# Tuning a nanobody against the ribonuclease VapC

An asparagine on a helix of the bacterial ribonuclease VapC offered a binder hydrogen-bonding partners right beside a patch of leucine and isoleucine side chains. A nanobody modeled against this site was varied one mutant at a time, each built on the best design so far, called the parent sequence. All structures and changes in binding were computed, and none has been checked by experiment.

Target sequence: MKYMLDTNILIYLLKHRPPSVAQRINALPIEDQLCMSFITYAELLKGAERSTRKNAVQQQLNQLTQQVPVLYPIDARICQHYAEQFTRLKLAGTPIGANDLWIACHALAENATLVTHNIREFERVQELSVITWVE

Starting nanobody: QVKLEESGGGLVQAGGSLRLSCAASGSAIRRYTIGWFRQAPGKEREFVADIIVRLNIAYYADSVKGRFTIYRDNYKNTVYLQMNSLKPEDTAVYYCNAHRSAVNEDYWGQGTQVTVSS

A model of the two together, with the target as the first chain:
Amino acid sequence: MKYMLDTNILIYLLKHRPPSVAQRINALPIEDQLCMSFITYAELLKGAERSTRKNAVQQQLNQLTQQVPVLYPIDARICQHYAEQFTRLKLAGTPIGANDLWIACHALAENATLVTHNIREFERVQELSVITWVE
Amino acid sequence: QVKLEESGGGLVQAGGSLRLSCAASGSAIRRYTIGWFRQAPGKEREFVADIIVRLNIAYYADSVKGRFTIYRDNYKNTVYLQMNSLKPEDTAVYYCNAHRSAVNEDYWGQGTQVTVSS
């Protein structure tokens, strides 16, 4: 299976707290894949820009991306999902945050399960497989 | 299940360095979070450092940040703890720990003594 980790899940991994996130990764079959959206990577880099320890955080992120690859879109599928989901959510009066919608649509385009602590926001995205590893 | 064997402990002068090894058998370490804990006489066991081996993500107790480095061997089933700028308060028995899943499966080595003299 392919798991796309959102920004908060990756932060929990870097802090090693709570331990349940690392425990779930350790329990995964070896063939399962971990990745992040380029939107998530941008959010992590934004956090590094605001840190008083910018260089240390950037080195941490460089090491992280060696093991959790950053995915960039290769075709229009993410845009097609975005247009469909944005329109449906707007008409239903239940919008989600802009970056979160892009991350969700990237997971749809990749046929990935999104791992997040914010289940309630992402479950509004139709057809998206969403789980949490946070206890 | 995994079996852990620590090595590399010993006596060293303050300011010196040691490298501890945690060699694993019976299972691949990439399935584990491997950590080091230490216990000084009359004290509770305390966390030193761990590594999520699959992701190569390390985390350190504040007391050892900048002095200790935990890292995996890319070819052996082994995790190392490089301890630099050692202080007398680092004196303890150091235990390797392997932790795998949400069901709290913990495996421990027998420990290795580290003694830092002033």

Numbering runs sequentially along each chain, with no antibody scheme. In the starting model, that asparagine, target Asn26, formed a hydrogen bond with binder Thr33 in CDR1, the first of the three binding loops. CDR2 lay against target Leu13, Leu14, His16 and Ile25, while CDR3 met target Gln23 and Asn26.

## 1. R31L and Y32D

In CDR1, binder Arg31 grazed target Asn26 and Ile30, and binder Tyr32 grazed the same asparagine. Replacing both was predicted to diminish binding sharply. No reliable pose emerged, and such faint original contacts did not explain so large a loss.

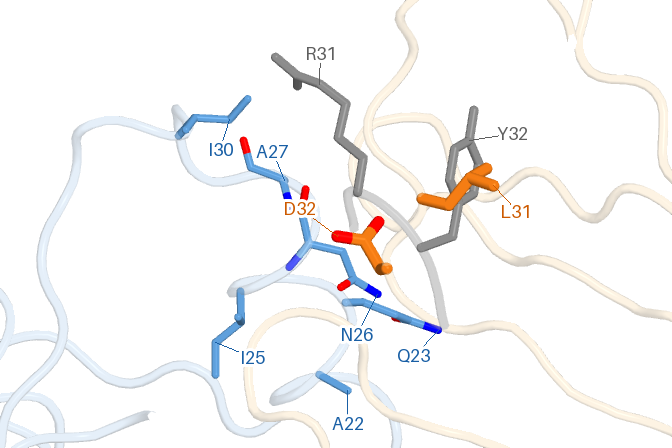
R31L and Y32D laid onto the earlier pose near target Asn26 and Ile30, with old side chains gray, new ones orange and target residues blue. The close-ups each come from a single predicted structure, whose polar contacts are dashed; the description keeps to bonds found in a majority of the models.

## 2. R54G and I57L

Binder Arg54 in CDR2 hydrogen-bonded to the backbone of target Pro29 and Asp32. Binder Ile57 rested on target Leu14 and His16, with a backbone hydrogen bond to the latter. This mutant came out far behind in the prediction, and its placement was uncertain. Glycine cannot replace arginine's side-chain hydrogen bonds, a plausible cause, although the leucine may have contributed.

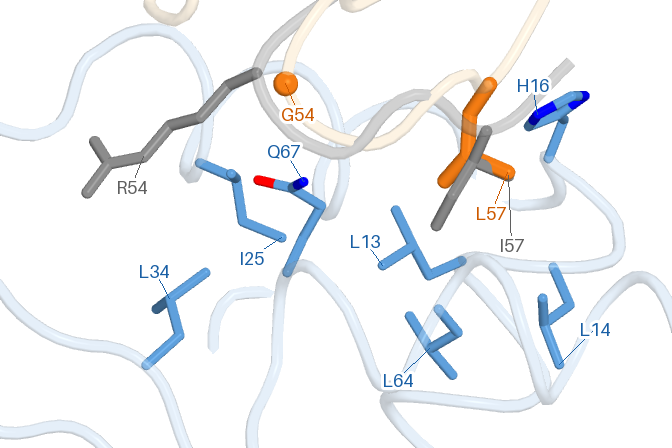
I57L and R54G, with target Leu14, His16, Ile25 and Leu34.

## 3. S101P

Binder Ser101 in CDR3 made only glancing contact with target Gln23. With proline there, computed binding went down steeply, and the model gave no trustworthy arrangement. Proline restricts the backbone, which may have suited this version of the loop poorly.

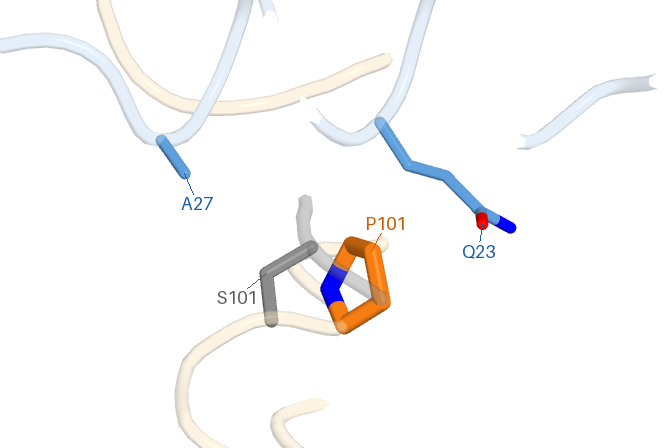
S101P beside target Gln23 and Ala27.

## 4. I57W and A58D

Binder Ile57 lay against target Leu14 and His16, while its CDR2 neighbor Ala58 just reached that histidine. Together the substitutions were predicted to diminish binding greatly. The new contacts could not be established. Tryptophan may have been too bulky, or aspartate costly to place near a hydrophobic patch.

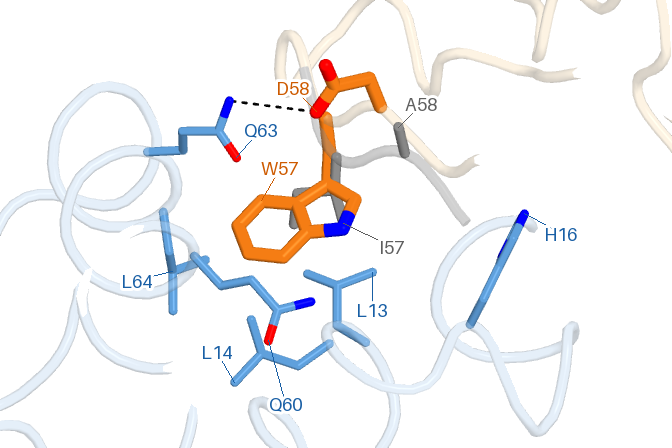
I57W and A58D, with target Leu13, Leu14, His16 and Leu64.

## 5. R31D and A58N

Both binder positions were peripheral, with Arg31 brushing target Asn26 and Ile30, and Ala58 brushing target His16. The mutant fell far behind in the prediction and had no dependable pose. The charge reversal at position 31 might have mattered, but its effect could not be separated from that of A58N.

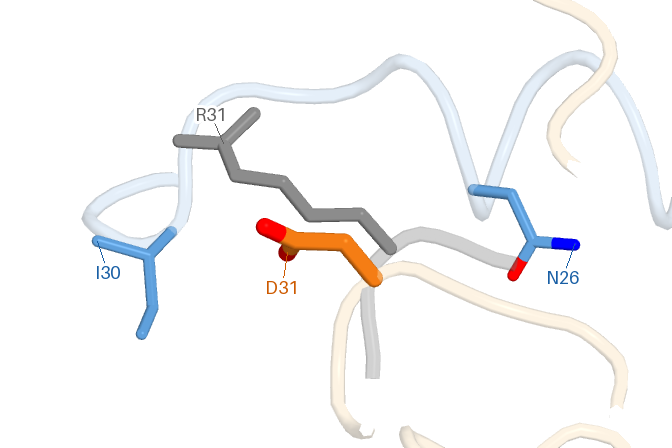
R31D near target Asn26 and Ile30.

## 6. A102L

The small binder Ala102 in CDR3 scarcely reached target Gln23. Computed binding went down when it became leucine. The larger side chain did settle against target Gln23 and Arg24, so added contact was not enough. Perhaps the loop paid a conformational price to accommodate it.

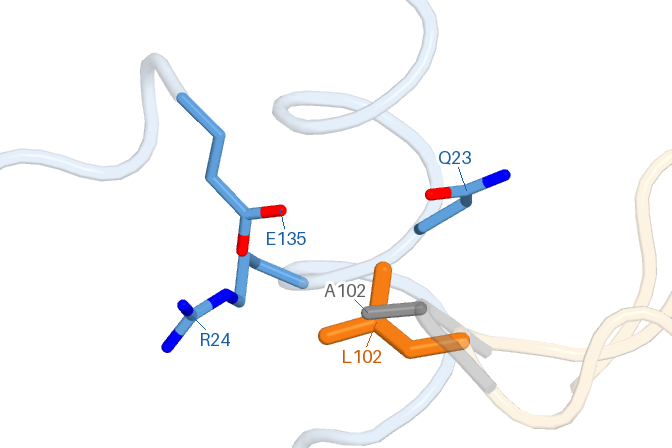
A102L with target Gln23, Arg24 and Glu135.

## 7. Y32R

Binder Tyr32, in light contact with target Asn26, was now changed alone. Arginine was predicted to diminish binding severely, and the nanobody could not be placed with confidence. Since the mutant containing Y32D also fared badly, the aromatic ring may have supported the shape of CDR1.

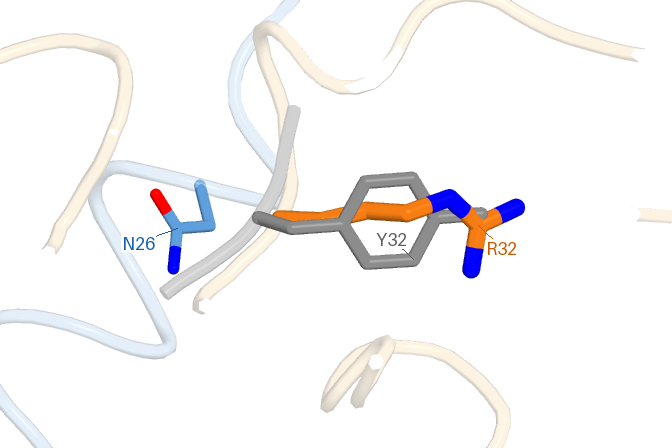
Y32R next to target Asn26.

## 8. A58P and S101Y

Binder Ala58 skimmed target His16, and binder Ser101 skimmed target Gln23. Computed binding dropped a long way with this pair, leaving no credible pose. Proline could have distorted the end of CDR2, or tyrosine could have crowded the target helix.

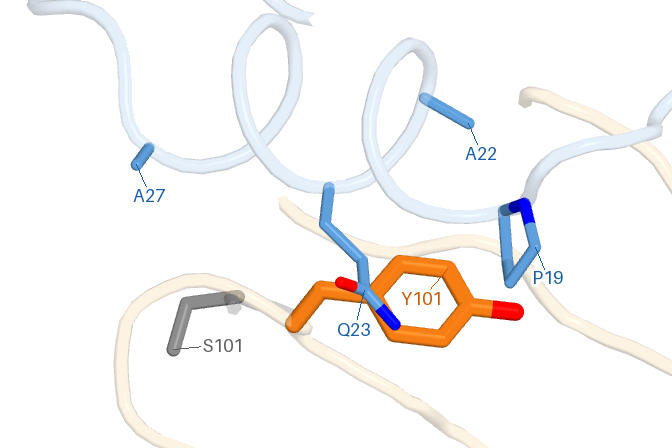
S101Y laid onto the earlier pose, with target Pro19, Ala22, Gln23 and Ala27.

## 9. I52T

Binder Ile52 in CDR2 sat against target His16 and Ala22. The threonine mutant came out far behind in the prediction, with its position on the target unresolved. Threonine keeps isoleucine's branching but is smaller and more polar, suggesting that this spot needed hydrophobic bulk.

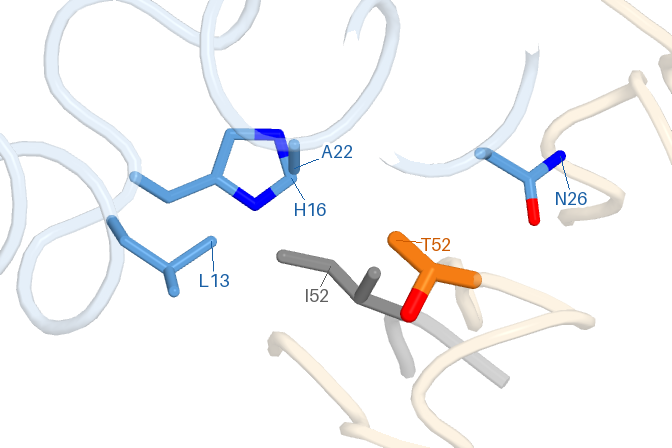
I52T among target Leu13, His16, Ala22 and Asn26.

## 10. I52L

The same binder isoleucine, touching target His16 and Ala22, was next exchanged for its isomer. Leucine was predicted to boost binding, and this mutant became the parent sequence.

Binder Leu52 contacted target Ala22 and Ile25, and nearby contacts shifted. Binder Leu55 traded target Leu13 for Leu34 and Val68, while binder Arg54 gained a hydrogen bond to the backbone of target Ile30. Binder Arg30 lost its contact with that isoleucine, and binder Asp50 lost its hydrogen bond to target His16. Moving the side-chain branch outward probably let CDR2 seat better on the hydrophobic surface, outweighing those losses.

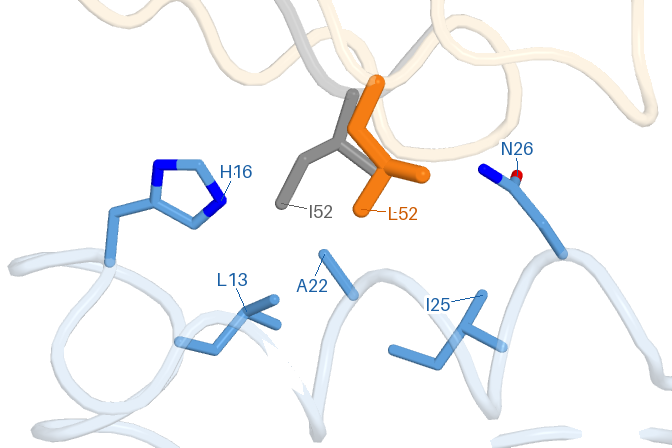
I52L among target His16, Ala22, Ile25 and Asn26.

## 11. R31H and L55Y

In the new parent sequence, binder Arg31 leaned on target Ile30, and binder Leu55 nestled among target Ile25, Leu34, Gln67 and Val68. Changing both sent computed binding down sharply. No convincing complex resulted. Tyrosine may have been too long and polar for the leucine's niche, though the histidine could share the blame.

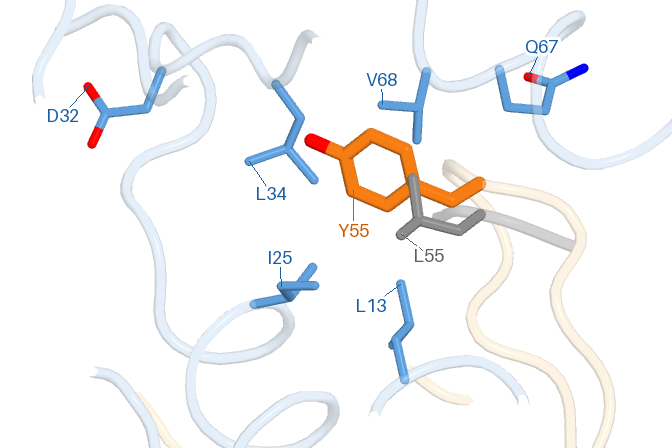
L55Y with target Ile25, Leu34, Gln67 and Val68.

## 12. S101P

With Leu52 in place, binder Ser101 rested against target Gln23. Proline in this background was predicted to diminish binding greatly. It kept that contact, but binder Arg54 and Arg100 lost their hydrogen bonds to the backbone of target Ile30 and Asn26, respectively. A stiffer CDR3 may have shifted the nanobody without offering anything in return.

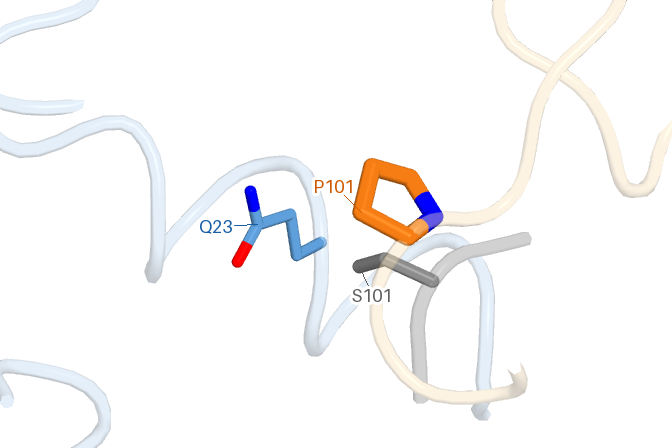
S101P beside target Gln23.

## 13. R54Q and R100H

Both binder arginines hydrogen-bonded to the target backbone, Arg54 at Pro29, Ile30 and Asp32, and Arg100 at Asn26. The double mutant finished far behind in the prediction and lacked a reliable pose. Arginine is long and donates hydrogen bonds readily to carbonyl oxygens, so either shorter replacement may have fallen out of reach.

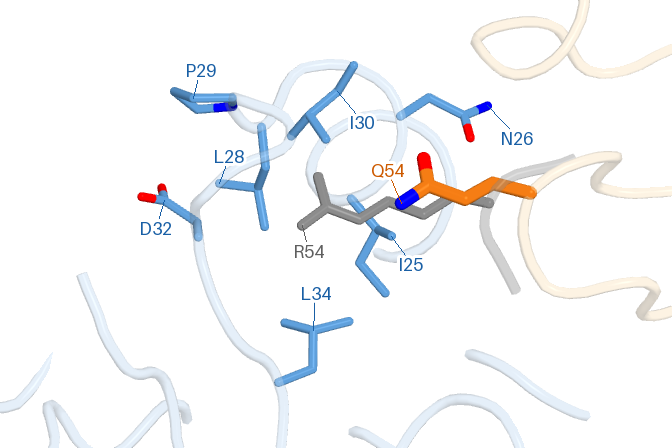
R54Q near target Leu28, Pro29, Ile30 and Asp32.

## 14. L52S and L55A

Binder Leu52 touched target Ala22 and Ile25, and binder Leu55 touched target Ile25, Leu34, Gln67 and Val68. Computed binding plunged when both were shortened. The new interface was too uncertain to read, but removing so much nonpolar surface probably left the target's hydrophobic patch poorly covered.

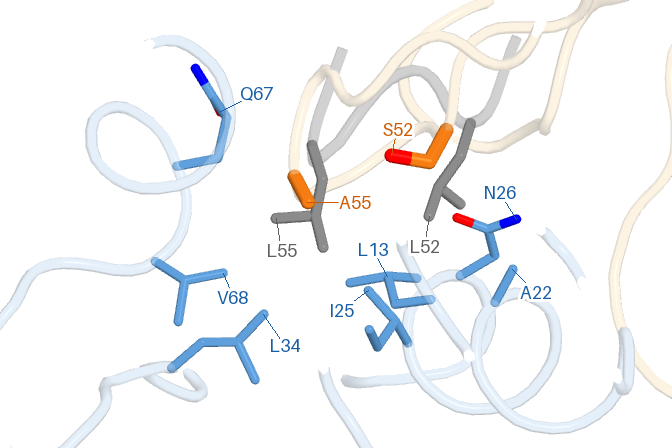
L55A and L52S, with target Ala22, Ile25, Leu34 and Val68.

## 15. R100T

This substitution changed only binder Arg100, the CDR3 residue bonded to the backbone of target Asn26. It was predicted to diminish binding by a wide margin. Threonine lost the hydrogen bond and hardly reached the asparagine. Binder Arg30 regained contact with target Ile30, and binder Ser101 bonded to the backbone of target Gln23, but these gains apparently could not replace the arginine's hold.

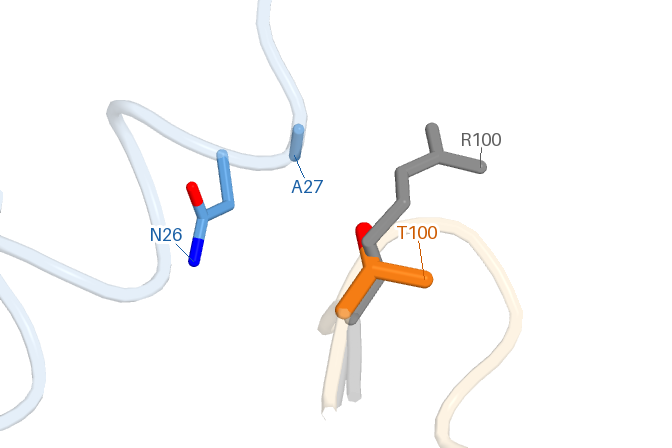
R100T beside target Asn26 and Ala27.

## 16. S101P and A102L

Binder Ser101 lay against target Gln23, while binder Ala102 lightly touched target Gln23 and Ala27. The pair came out ahead in the prediction, and both substitutions joined I52L in the parent sequence.

Binder Pro101 stayed against target Gln23, and binder Leu102 spread across target Gln23, Arg24 and Ala27. Each substitution had lowered computed binding alone, although A102L was tried only before I52L. One reading is that proline held the loop where leucine could lie usefully along the helix, repaying the cost of the constraint.

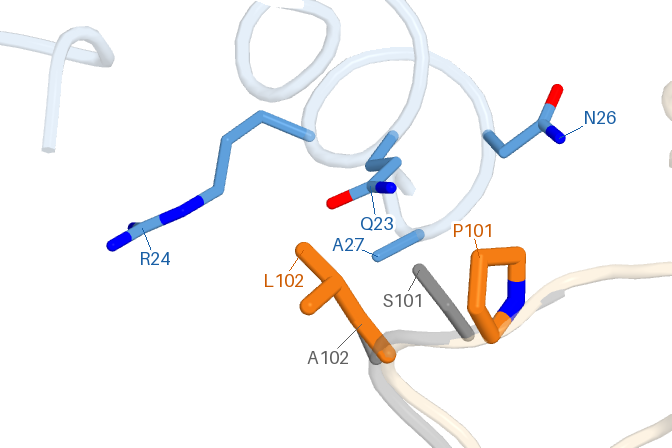
A102L and S101P, with target Gln23, Arg24, Asn26 and Ala27.

## 17. A28S and I34V

Neither Ala28 nor Ile34, in the binder's CDR1, had a lasting contact with the target. Computed binding went up, and both substitutions were carried into the parent sequence.

The new residues made no steady contact either. Binder Arg30 came to rest on target Ile30, while binder Arg54 lost a hydrogen bond to the backbone of target Leu28 and binder Arg100 lost its packing against target Asn26. These shifts did not clearly explain the gain. Either substitution, or both, may have adjusted how CDR1 sat.

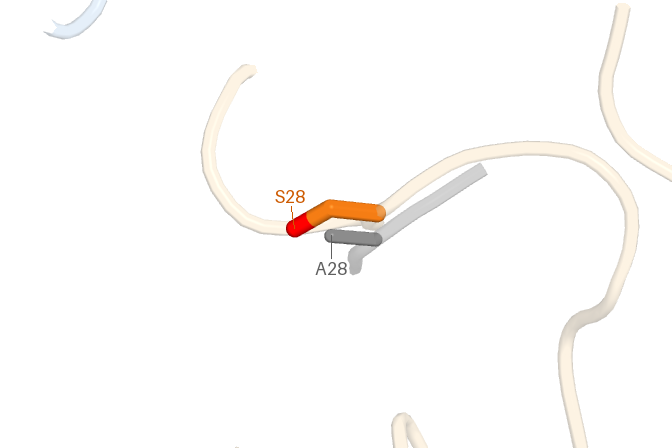
A28S, with no target residue close enough to be drawn.

## 18. H99R and N104G

In CDR3, binder His99 now only grazed target Asn26, and binder Asn104 had no persistent target contact. Predicted binding was essentially unchanged, so the parent sequence was kept. Arg99 likewise grazed the target asparagine and Gly104 made no steady contact, suggesting that neither side chain contributed much here.

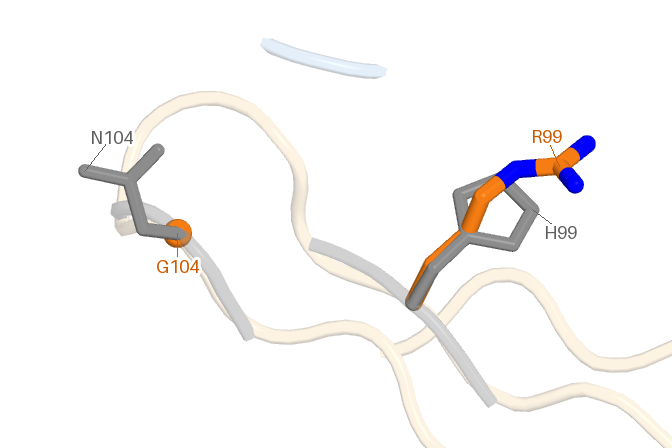
H99R and N104G, with no target residue close enough to be drawn.

## The resulting design and what VapC wants

The best design was mutant 17, which carried A28S, I34V, I52L, S101P and A102L and came out far ahead of the starting nanobody in the prediction.

Final nanobody: QVKLEESGGGLVQAGGSLRLSCAASGSSIRRYTVGWFRQAPGKEREFVADILVRLNIAYYADSVKGRFTIYRDNYKNTVYLQMNSLKPEDTAVYYCNAHRPLVNEDYWGQGTQVTVSS

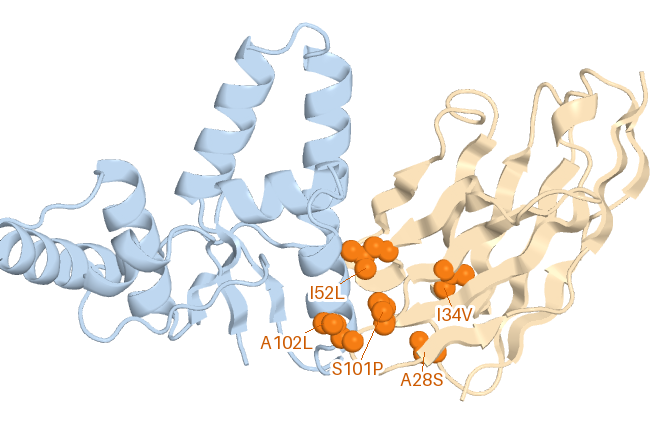
The whole final complex, with the target pale blue, the binder pale orange and side chains that differ from the start as orange spheres.

The predictions favor medium-sized aliphatic side chains in the binder's CDR2: Leu52 on target Ala22, Leu55 among target Ile25, Leu34, Gln67 and Val68, and Ile57 on target Leu13 and Leu14. Shape counts as well as hydrophobicity, since leucine outperformed isoleucine at position 52.

Around that core, they favor long hydrogen-bond donors that reach the target backbone: binder Arg54 to Pro29 and Asp32, binder Arg100 to Asn26, and binder Arg31 to Leu28. Of these, only Arg100 was changed alone. Binder Thr33 and Tyr59, never varied, bonded to target Asn26 and the backbone of target Leu13, respectively. Along the helix at target Gln23, binder Pro101 and Leu102 are favored as a pair, as are binder Ser28 and Val34 away from the interface.

The predictions argue against shortening the arginines, putting a small polar residue at binder position 52, replacing binder Tyr32 with a charged residue, or introducing Pro101 or Leu102 alone. Less directly, because the evidence came from double mutants, they also discourage large aromatics at binder positions 55 and 57.